Fitting a nanobody to an acidic face of TusE

How does a binder grip a surface where carboxylates surround aromatic rings? This mostly helical site on the sulfurtransferase TusE homolog of Haemophilus influenzae poses that problem: rings offer nonpolar surface to cover, while acids need polar partners to replace any water they lose.

Target sequence: MLNINGIEVETDKDGYLLHSQQWNEDAARAIAQLESIELTDAHWEVIYFVRDFYQEYNTSPAIRMLVKAMAEKLGADKGNSRYLQHLFPEGPAKQATKLAGLPKPAKCL

Starting nanobody: QLQLVESGGGLVQAGGSMRLSCAASRNIGYMLVGWHRQAPGKQRELVAKIRISNIEYADSVKGRFTISRDNTKNTVYLQMNSLKVEDTAVYYCAADDPANRRTYWGQGTQVTVSS

A model of the two together, with the target as the first chain:
Amino acid sequence: MLNINGIEVETDKDGYLLHSQQWNEDAARAIAQLESIELTDAHWEVIYFVRDFYQEYNTSPAIRMLVKAMAEKLGADKGNSRYLQHLFPEGPAKQATKLAGLPKPAKCL
Amino acid sequence: QLQLVESGGGLVQAGGSMRLSCAASRNIGYMLVGWHRQAPGKQRELVAKIRISNIEYADSVKGRFTISRDNTKNTVYLQMNSLKVEDTAVYYCAADDPANRRTYWGQGTQVTVSS
Repeated sequence: MLNINGIEVETDKDGYLLHSQQWNEDAARAIAQLESIELTDAHWEVIYFVRDFYQEYNTSPAIRMLVKAMAEKLGADKGNSRYLQHLFPEGPAKQATKLAGLPKPAKCL
Repeated sequence: QLQLVESGGGLVQAGGSMRLSCAASRNIGYMLVGWHRQAPGKQRELVAKIRISNIEYADSVKGRFTISRDNTKNTVYLQMNSLKVEDTAVYYCAADDPANRRTYWGQGTQVTVSS
């Protein structure tokens, strides 16, 4: 359960929003506090990248797909595991998806 | 602080084309960036906006205008084709920065379409 400007927003036991349409930037900031992440320009870029990915493919990206899609659209400097792990130390696909207010990424090989 | 500088405006004949540029002083690739315009005697209106790859246009410009960006130059463009006299306005670039909850505006560039 998140409190966003006096409104309670439901999450599952792992901290993912139950209703992704309730997402806004204040929700992302509240989730970031729980994830111990200080949001930077780089974090916001990935957050909105993941939201665009979901809008296009109707699924949250697993780590391999996230790396590939970011390398293609944002360049190899940002589309790599080291860059993403630095931004999201507890797991890039999981943390970026959670911050983006989207369903858990599918487990992918 | 973010500075936005529009360029590319001027005088053009109806049916012509013009490309506006919005150069930013730092990274805007994660921001919602848009073009707005204000015609004489009218309220400012949204023309086009872009976030990452998500693009929206006002109905009045669909099919004639294209918003795009070059993140290596921190620049957003508005390509305007098939210009009409009613497109005459001051065009403003705006960027909404989620990192600090601020909206930044450029100074505007005049576009005048003559018949």

Each chain is numbered sequentially, with no antibody scheme. All structures here are predicted, and changes in binding are computed from them rather than measured. Each mutant is made from and compared with the reference, the best design so far, which changes only where stated.

Binder Y30, in CDR1, hydrogen-bonds to target D41 and lies against D41, W44 and E45. What does Y30→R do?

Result: Predicted binding is about the same. The pose shifts, and R30 forms a salt bridge with target E25 and rests on W44 and Y48, near the like charge of R29. Binder R51 trades its hydrogen bond to target Y48 for a salt bridge with D52, while binder I52 leaves target Y48 and F49. Gains and losses appear to cancel.

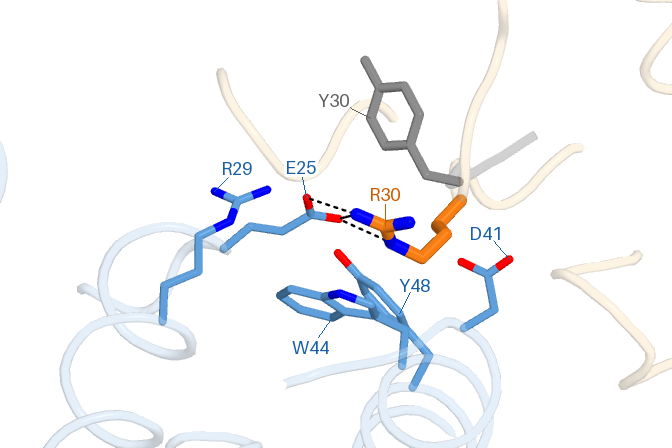
Y30→R with the old binder laid onto the new pose, showing the old side chain in gray, the new in orange, and target E25, R29, D41, W44 and Y48 in blue. Throughout, dashed lines are the polar contacts of just the one model drawn; the description keeps to bonds found in a majority of the models.

In CDR3, binder R101 forms a salt bridge with target D26 and lies against the similarly charged R29. How does the charge reversal R101→E fare?

Result: It is probably a poorer predicted binder. E101 pairs with target R29 but sits near the negative D26. With both charges present on the target, reversal seems only to relocate the repulsion, and a new salt bridge from binder R26 to target D41 does not appear to compensate.

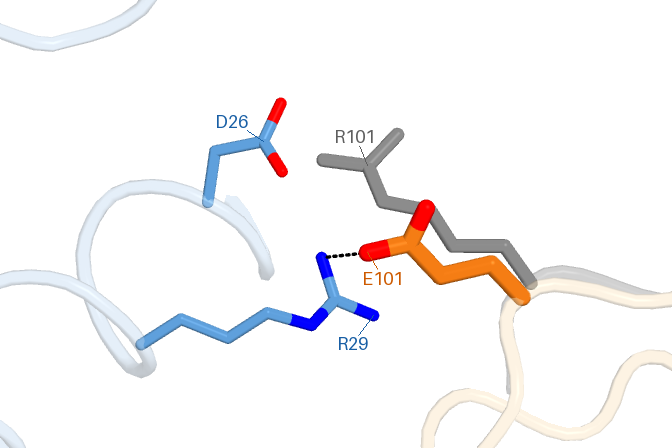
R101→E beside target D26 and R29.

Binder I52, in CDR2, nestles against target E45, Y48 and F49. What follows from I52→Y?

Result: Computed binding is essentially unchanged. Y52 keeps those neighbors, adds target D52 and L74, and hydrogen-bonds to the backbone of E45 and F49. However, binder R51 loses its hold on target Y48, and binder P98 leaves target E25, which may offset the additions.

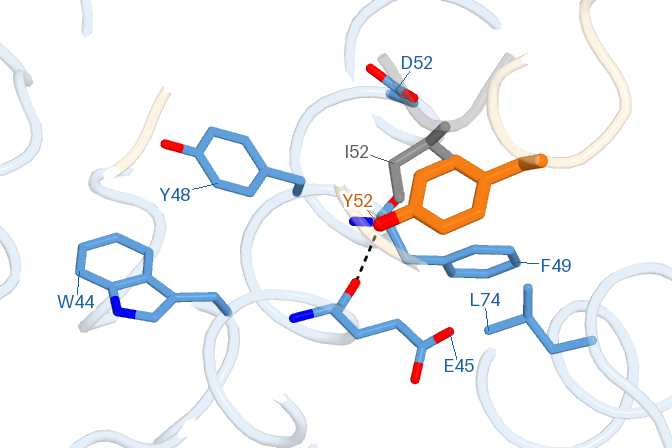
I52→Y among target W44, E45, Y48, F49, D52 and L74.

Binder S53 hydrogen-bonds to target D52 through both backbone and side chain. What is the effect of S53→N?

Result: The mutation is predicted to weaken binding. The mutant cannot be placed reliably on the target, so no contacts explain the loss. Perhaps the longer amide cannot reproduce the geometry of serine's hydroxyl.

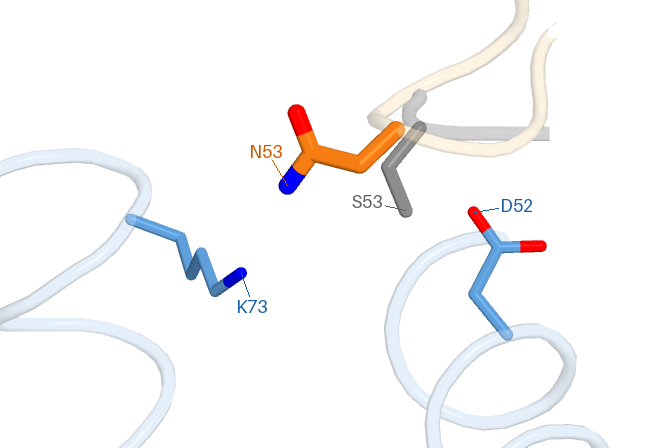
S53→N with target D52 and K73.

What if the same serine, with its bonds to target D52, is replaced through S53→Y?

Result: There is a slight predicted loss. Y53 gives up those bonds but lies along target F49, D52 and K73 and hydrogen-bonds to the backbone of F53. Binder R51 loses its bond to target Y48 and approaches the target's own R51. The added packing may repay part of the cost, which would explain why tyrosine fares better than the smaller asparagine.

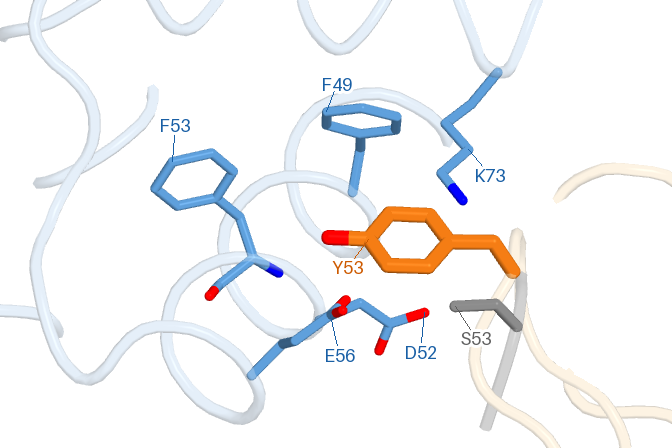
S53→Y with target F49, D52, F53, E56 and K73.

Binder R51 rests on target Y48 and hydrogen-bonds to it. How does R51→I compare?

Result: This is a far poorer predicted binder, and its placement is too uncertain to describe. Isoleucine has neither arginine's reach nor its side-chain hydrogen-bond donors. The bond to target Y48 is unlikely to be the whole explanation, since other mutants lose it at little or no cost.

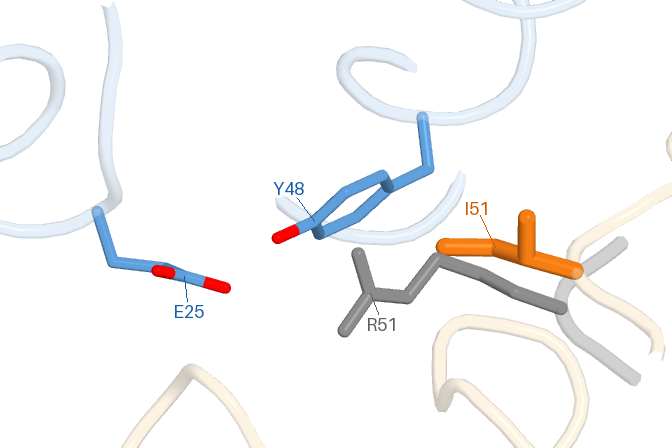
R51→I with target E25 and Y48.

Binder P98 sits against target E25 and W44, and its backbone hydrogen-bonds to R29. What comes of P98→Y?

Result: A predicted loss follows. Despite its size, Y98 only grazes target E25, R29 and Y48. Binder R101 also stops packing against target R29, and binder R51 loses its bond to target Y48. Proline's compact, rigid ring probably holds CDR3 in a shape that suits this surface.

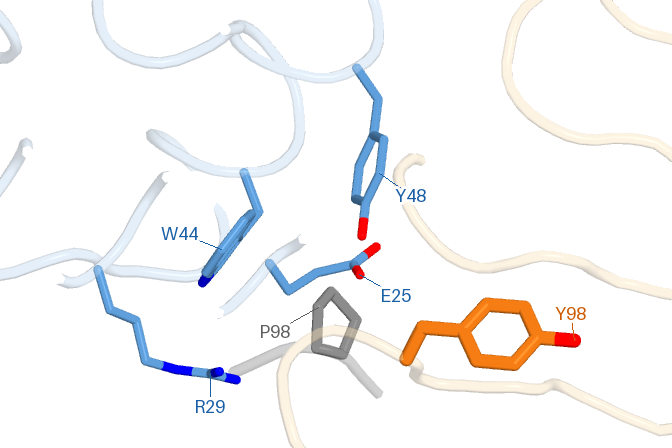
P98→Y near target E25, R29, W44 and Y48.

Binder I52 still contacts target E45, Y48 and F49 in the reference. What does I52→H do there?

Result: Histidine is predicted to weaken binding, and no dependable arrangement of the complex emerges. Its polar ring may cover the target's aromatics less well than isoleucine does, without reaching the backbone as tyrosine can.

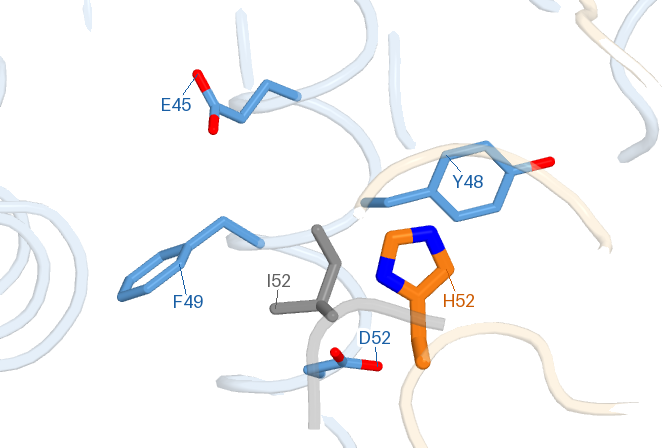
I52→H among target E45, Y48, F49 and D52.

How does I52→V, which removes one carbon, fare against those same target residues?

Result: Valine makes a poorer predicted binder, again without a trustworthy pose. It may simply be too short, suggesting that this position needs reach as well as nonpolar surface.

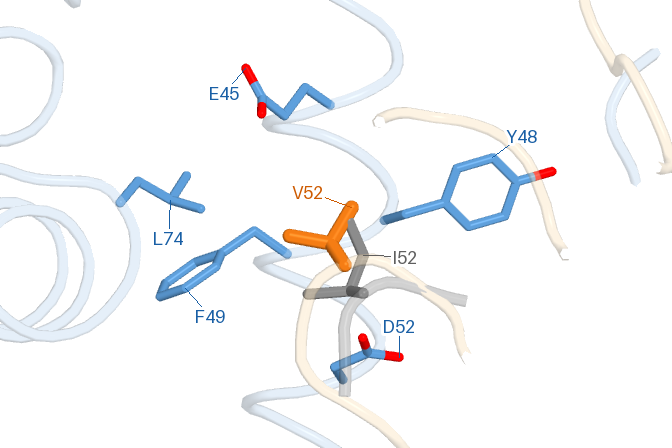
I52→V among target E45, Y48, F49, D52 and L74.

Binder A99, in CDR3, only brushes target D41 and W44. What happens when A99→S adds a hydroxyl?

Result: The mutation brings a slight predicted gain, and this mutant becomes the reference. S99 meets the same residues just as lightly, so the contacts do not explain the difference. A hydroxyl may be more comfortable beside the target's carboxylate.

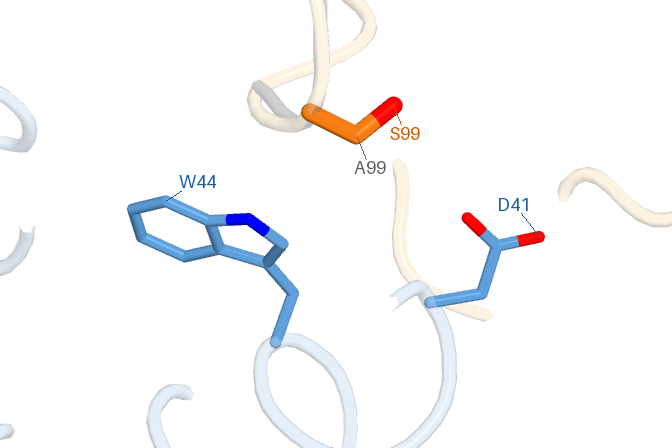
A99→S near target D41 and W44.

With binder S99 at the fringe of target D41 and W44, what does S99→T change?

Result: Threonine is predicted to strengthen binding and is carried into the reference. T99 now packs against target D41. Its extra methyl group plausibly closes a small gap while the hydroxyl is retained, and its branching may steady the loop.

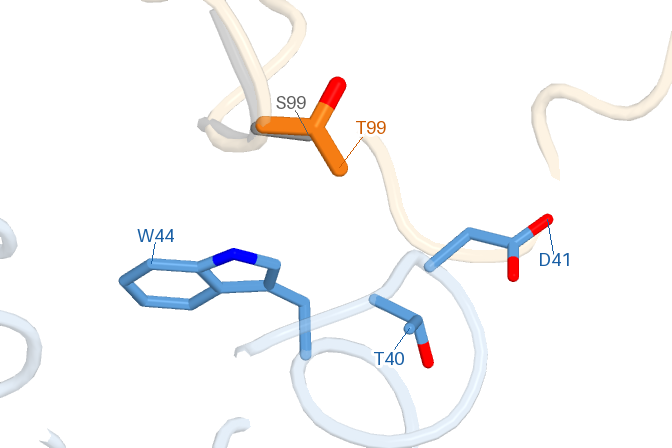
S99→T near target T40, D41 and W44.

Binder G29, in CDR1, makes only glancing contact with target E45. What is the effect of G29→N?

Result: The mutant is a poorer predicted binder. N29 engages target E45 no more than glycine does, and binder R101 loses its salt bridge with target D26. Glycine may permit a loop shape or close approach that a side chain disturbs, with consequences across the interface.

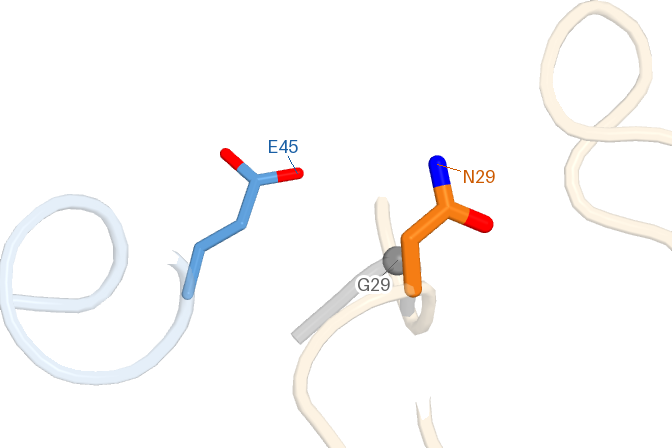
G29→N beside target E45.

In the reference carrying T99, binder I52 lies against target E45, Y48 and F49. What does I52→Y do in this setting?

Result: This time it gives a predicted gain, and Y52 joins the reference. It packs against target Y48, F49 and D52 and hydrogen-bonds to the backbone of E45. Binder R26 gains a salt bridge with target D41, binder N27 bonds to target E45, and binder T99 reaches target T40. Unlike before, binder R51 and P98 keep their contacts. The two tyrosine mutants differ only at position 99, so threonine seems to let the ring settle without displacing other anchors.

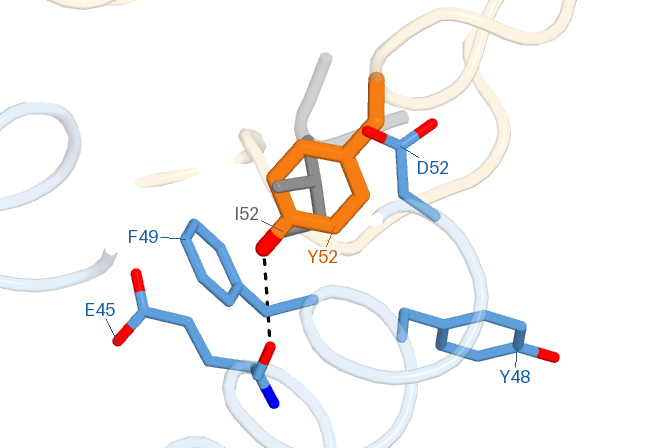
I52→Y with target E45, Y48, F49 and D52.

Binder D97 sits near the like charge of target D41. How does the neutralizing mutation D97→S fare?

Result: It is predicted to weaken binding. S97 scarcely meets target D41, the repulsion is gone, and binder T99 gains packing on that residue, so the contacts do not account for the loss. Aspartate may help to shape CDR3 from within.

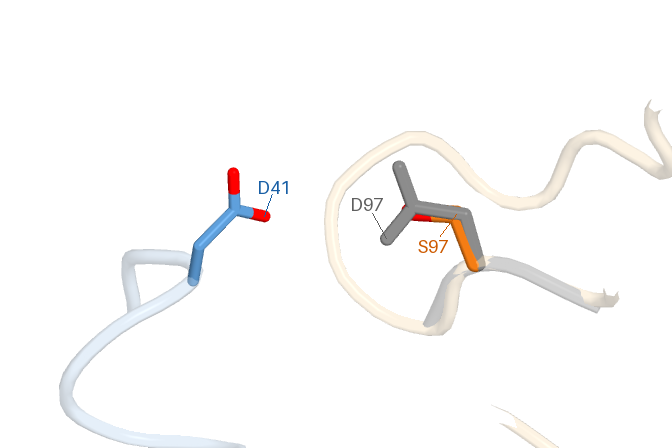
D97→S beside target D41.

The best design overall carries I52→Y and A99→T, the latter reached through serine. It is a far better predicted binder than the starting nanobody, with moderate confidence in its modelled interface.

Final sequence: QLQLVESGGGLVQAGGSMRLSCAASRNIGYMLVGWHRQAPGKQRELVAKIRYSNIEYADSVKGRFTISRDNTKNTVYLQMNSLKVEDTAVYYCAADDPTNRRTYWGQGTQVTVSS

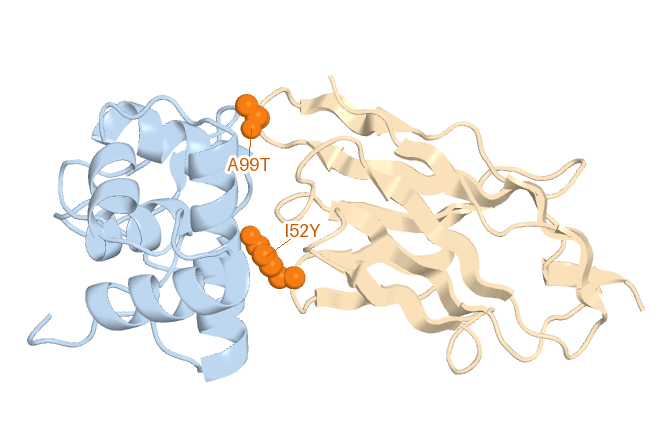
The whole final complex, with the target pale blue, the binder pale orange, and the changed side chains Y52 and T99 as orange spheres.

What does this target want from a binder? In CDR2, the predictions favor arginine at 51 against target Y48, tyrosine at 52 over target Y48 and F49 when paired with binder T99, and serine at 53 bonding to target D52 and E56. In CDR3, they favor proline at 98 against target E25 and W44, threonine at 99 packing on target T40 and bonding to D41, and probably arginine at 101 for target D26. Binder Y30 covers target D41, W44 and E45, although arginine does about as well in a shifted pose. Binder R26, N27 and N54 supply further polar partners but are untested.

The predictions argue against isoleucine at binder position 51, valine or histidine at 52, asparagine or, more mildly, tyrosine at 53, and tyrosine at 98. They also favor keeping binder G29 and D97: a faint contact or an apparent charge conflict does not by itself make a residue expendable.